Side-chain replacements in a nanobody against a DUF2815 domain-containing protein

The target is a DUF2815 domain-containing protein: MASNFASSKPVILKNIRLQWGDLFQAASGEINGKKTEPKFKAVGLFAPDSDAAAQAKAGLLEAATTLWGANAQNVLVNISANSKAVRNGNSKIDDSGAVRPEFKDMLFISCSNKQRPQIIAPKLLDGKYVTITEDGRGMVNGIDVTDRLGYVLKAPYRGCYVNLKVQFVAGKAFKASSGEMIPNQVYAKLEAVQFLRDGDPFGAGPTSAEGFGEEEVSQEAVDSASLF

The starting nanobody, numbered sequentially rather than by an antibody scheme, is: QVQLVESGGGSVQPGGSLRLSCVVSGYTFSELNMGWFRQVPGKGLEWVSGIDWSNGDTYYADSVKGRFTISQDNAKNTVYLQMNSLKPEDTAMYYCAANVFDLLTFRIYTYWGKGTQVTVSS

All structures here come from modelling, and the effects on binding are calculated from them rather than measured.

The first variant puts leucine in place of the binder's Glu31, a CDR1 residue that forms a salt bridge with target Lys84 and a hydrogen bond to the backbone of target Asn88. Computed binding drops sharply. No reliable pose emerges, plausibly because leucine can make neither polar interaction.

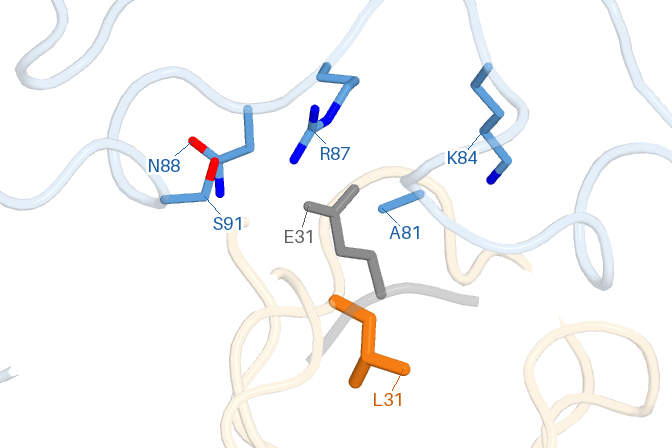
Leucine (orange) in place of Glu31 (gray), with target residues including Lys84 and Asn88 in blue. Here and below, any dashes link polar atoms that lie close in one sampled model; the text follows the consensus of the predictions, so the two can differ.

Next come leucine in place of Asn33, which rests against target Ser91, and threonine in place of Val100, which grazes target Asn88. The calculation favors the pair, making this the current lead. Leu33 lies against both Asn90 and Ser91 of the target, while Thr100 stays marginal. The broader packing may explain the gain, though this variant cannot separate the replacements.

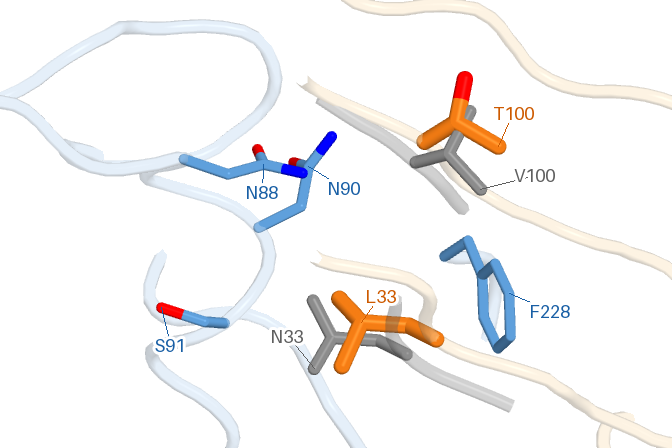
Leucine in place of Asn33 and threonine in place of Val100, near target Asn88, Asn90 and Ser91.

Valine now returns in place of the marginal Thr100, together with threonine in place of Tyr109, a CDR3 residue with no lasting target contact. Computed binding goes up, and both are kept. Neither position gains a partner, so the contacts leave this unexplained.

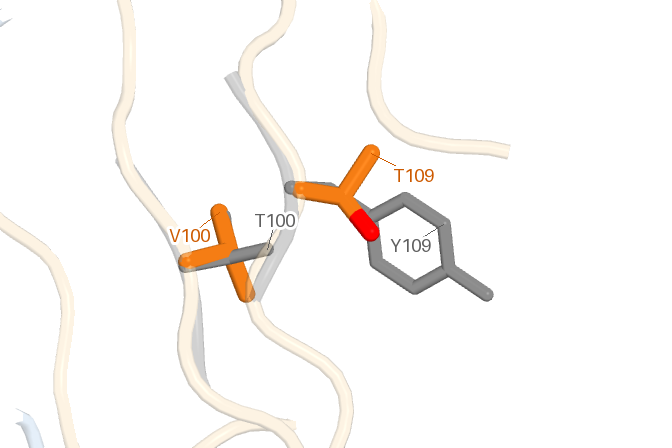
Valine in place of Thr100 and threonine in place of Tyr109, with no target residue near enough to draw.

Tyrosine in place of Phe106 alters a CDR3 ring seated against target helix residues Ala53, Ala56, Lys57 and Leu60 and strand residues Val86 and Leu107. This is expected to help, and it joins the current lead. Tyr106 keeps those partners except Ala56 and Leu60. The binder shifts, its Glu31 losing a salt bridge to target Arg87 while its Phe29 settles onto target Gln73, Leu76 and Val77. The benefit may come from this repositioning, since the hydroxyl shows no hydrogen bond to the target.

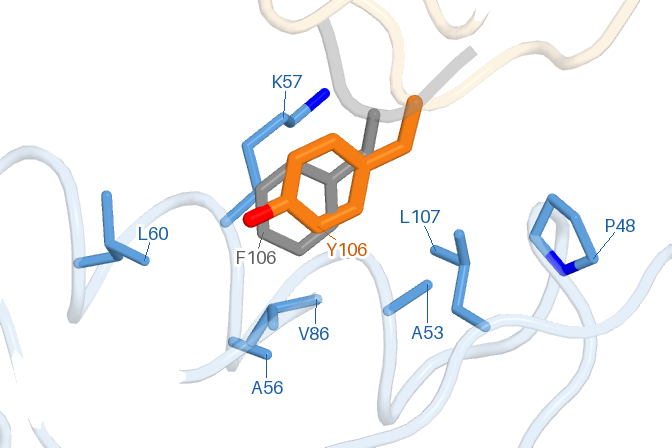
Tyrosine in place of Phe106, among target Ala53, Lys57, Val86 and Leu107.

Another variant has phenylalanine in place of Met34, which brushes target Phe228, and methionine in place of Asn99, which hydrogen-bonds to target Asn88 and Asn90. The calculation strongly disfavors it and finds no dependable pose. Losing the amide's hydrogen bonds is a likely cause, but a ring at position 34 could also disturb the nanobody's core.

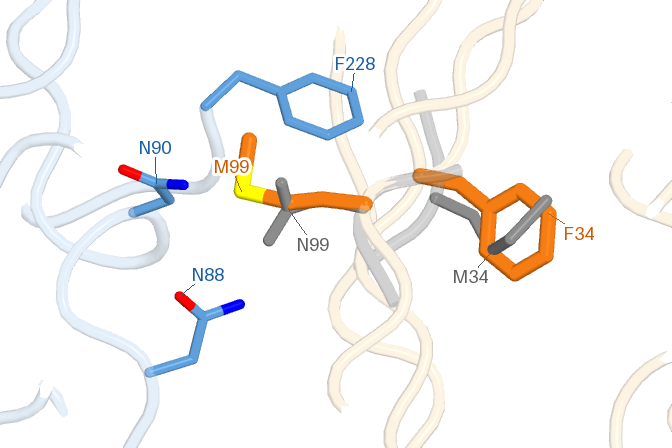
Methionine in place of Asn99 and phenylalanine in place of Met34, with target Asn88, Asn90 and Phe228.

Glutamate in place of Asp52, a CDR2 residue just reaching target Ser91, is paired with leucine in place of Tyr106, which spans the target's helix and strands. Computed binding falls steeply. Glu52 remains peripheral in a shifted pose, and Leu106 keeps target Ala53 and Lys57 but loses Val86 and Leu107. Leucine may be too short to bridge the patch, although Glu52 could share the blame.

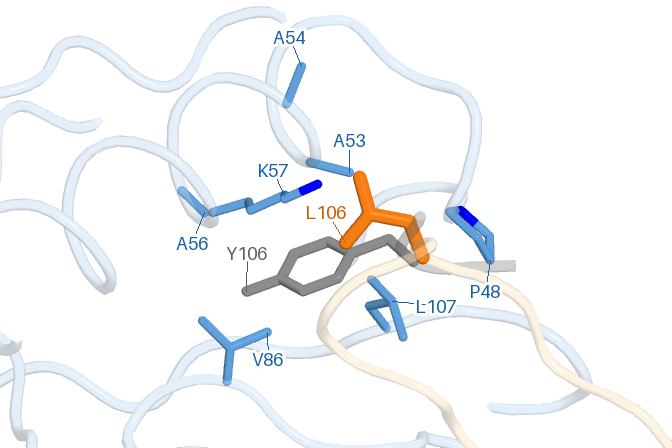
Leucine in place of Tyr106, with target Ala53, Lys57, Val86 and Leu107.

Asparagine in place of Leu33, which contacts target Asn90, Ser91 and Phe228, comes with phenylalanine in place of the bridging Tyr106. Together they are expected to hurt greatly. Phe106 covers much the same patch, and Asn33 hydrogen-bonds to the backbone of target Asn90. However, the binder moves, and its Leu104 loses a backbone hydrogen bond to target Lys57, so the cost may lie partly in the overall fit.

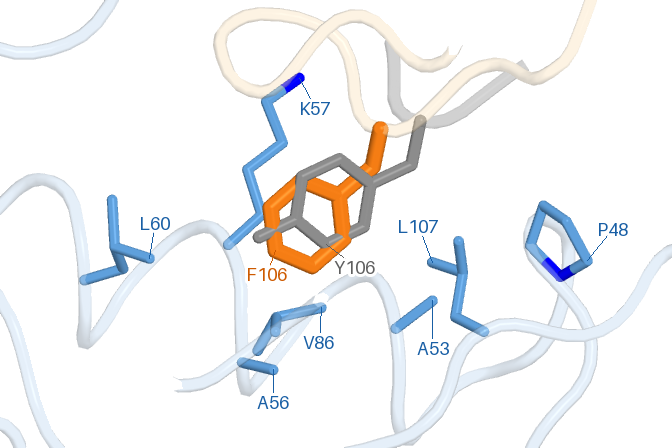
Phenylalanine in place of Tyr106, beside target Ala53, Ala56, Lys57, Val86 and Leu107.

The following variant carries tyrosine in place of Asn99, the partner of target Asn88 and Asn90, and aspartate in place of Thr110, which hydrogen-bonds to the backbone of target Phe228. It is heavily disfavored by the calculation. Tyr99 trades its predecessor's hydrogen bonds for one to target Lys104, and Asp110 has no stable contact. A compact amide probably suits the target's asparagines better, though either replacement could be responsible.

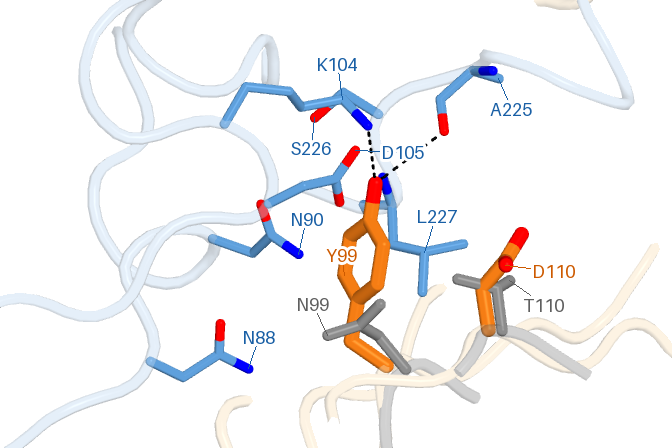
Tyrosine in place of Asn99 and aspartate in place of Thr110, near target Asn88, Asn90, Lys104 and Leu227.

Asparagine in place of Leu33 is then tried alone, removing the side chain that lies on target Asn90, Ser91 and Phe228. Computed binding goes down. The pose shifts and Asn33 retains only Ser91, suggesting that leucine's wider packing matters even on a polar surface. The larger drop when Phe106 accompanies this replacement also supports tyrosine at 106.

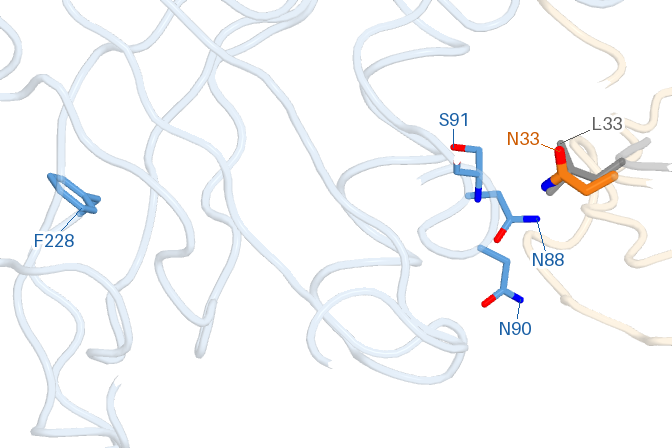
Asparagine in place of Leu33, with target Asn88, Asn90, Ser91 and Phe228.

Asparagine in place of Gly35 adds a side chain where the binder only skims target Phe228. The calculation favors it, and it enters the current lead. Asn35 makes no persistent target contact, and packing on the target's terminal Leu227 and Phe228 is lost elsewhere. The contacts offer no clear reason for the gain; an effect within the nanobody is possible.

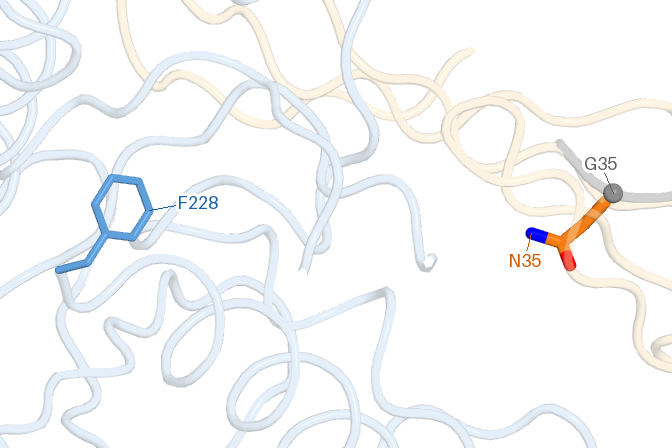
Asparagine in place of Gly35, with target Phe228.

Leucine goes in place of both Phe29, which covers target Gln73, Leu76 and Val77, and Ile108, which meets target Pro48, Asn88 and Leu107. Computed binding goes down by a wide margin. In the shifted pose Leu108 keeps its partners and adds target Asp105, whereas Leu29 holds only Val77. The missing ring is the likelier cause, but it is not tested alone.

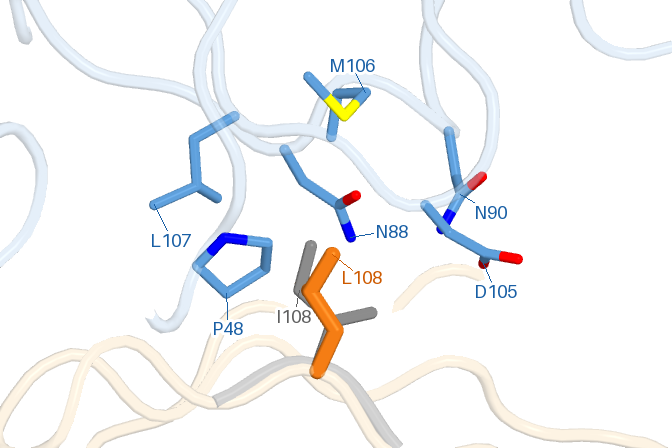
Leucine in place of Ile108, among target Pro48, Asn88, Asp105 and Leu107.

Arginine in place of Asp52 reverses a charge in glancing contact with target Ser91. This is expected to hurt badly. The binder repositions, leaving Arg52 just within reach of target Glu62. Its Phe29 leaves target Gln73 and Leu76, and its Ser54 loses a hydrogen bond to the backbone of target Ala81. Asp52 may therefore support the pose despite touching little.

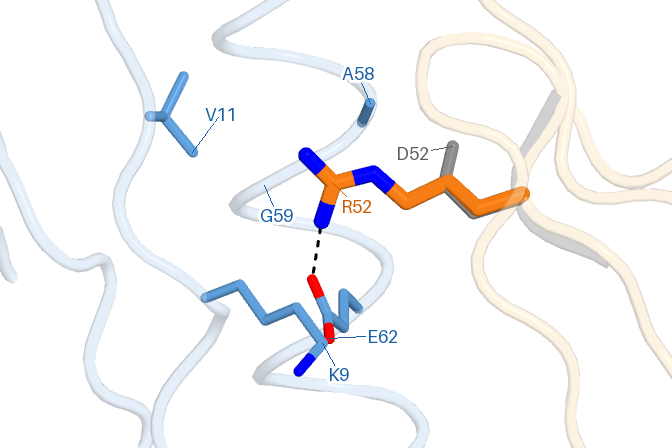
Arginine in place of Asp52, with the earlier binder overlaid on the new pose, near target Lys9, Ala58 and Glu62.

Threonine in place of Ser30, which grazes target Val77, accompanies tryptophan in place of Tyr106 on the target's helix and strands. The calculation disfavors the combination. Trp106 adds target Leu60 and Thr30 has no steady partner, while the binder's Phe29 and Ser54 lose the same contacts as with Arg52. The larger ring may gain locally at the expense of the wider fit, though Thr30 could contribute.

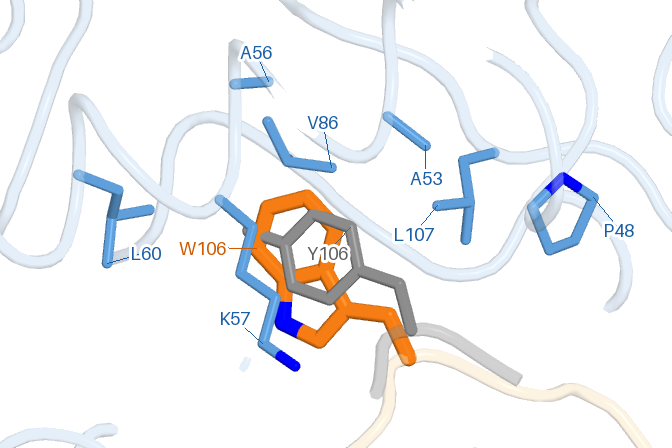
Tryptophan in place of Tyr106, with target Ala53, Lys57, Leu60, Val86 and Leu107.

Histidine in place of Leu103 changes a CDR3 residue resting on target Val77. Computed binding declines greatly. His103 lies against target Lys84 instead, the binder's Glu31 loses its salt bridge to that lysine, and its Phe29 slips off target Gln73 and Leu76. A polar ring here seems to disrupt both nonpolar packing and the neighboring charge pair.

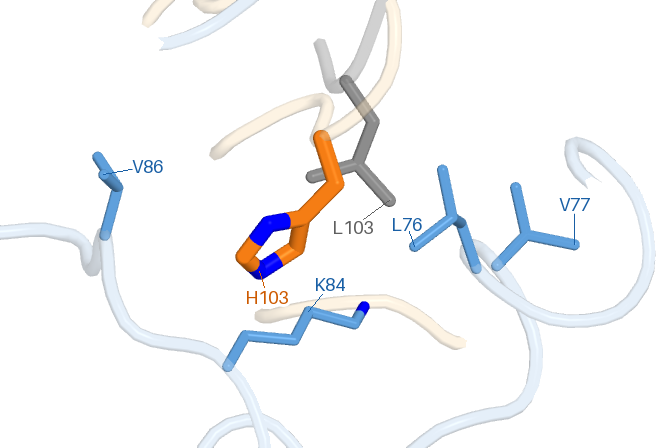
Histidine in place of Leu103, near target Leu76, Val77, Lys84 and Val86.

The best design overall has leucine in place of Asn33, asparagine in place of Gly35, tyrosine in place of Phe106 and threonine in place of Tyr109. Its computed binding is far better than that of the start, and its interface is confidently predicted. Its sequence is: QVQLVESGGGSVQPGGSLRLSCVVSGYTFSELLMNWFRQVPGKGLEWVSGIDWSNGDTYYADSVKGRFTISQDNAKNTVYLQMNSLKPEDTAMYYCAANVFDLLTYRITTYWGKGTQVTVSS

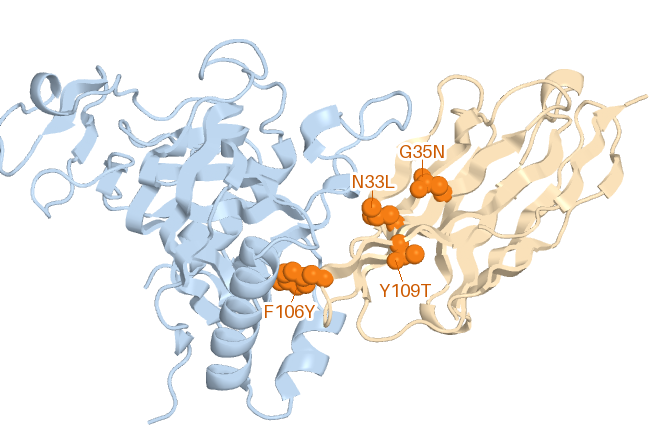
The final complex, with the target pale blue, the binder pale orange and the side chains that differ from the start as orange spheres.

Against this target, the predictions favor an aromatic ring at binder position 106, tyrosine best among those tried, reaching from target Ala53 and Lys57 to Val86 and Leu107. They also favor nonpolar packing by Phe29 and Leu103 around target Val77, and by Leu33 on target Asn90 and Ser91. The preferred polar anchors are the acidic Glu31, paired with target Lys84, and probably the amide of Asn99, bonded to target Asn88 and Asn90. Asn35 is favored without an evident contact.

The calculations argue against leucine at 31, asparagine at 33, arginine at 52 and histidine at 103. With less certainty, since these come in pairs, they also disfavor larger side chains at 99, leucine at 29, and leucine or tryptophan at 106.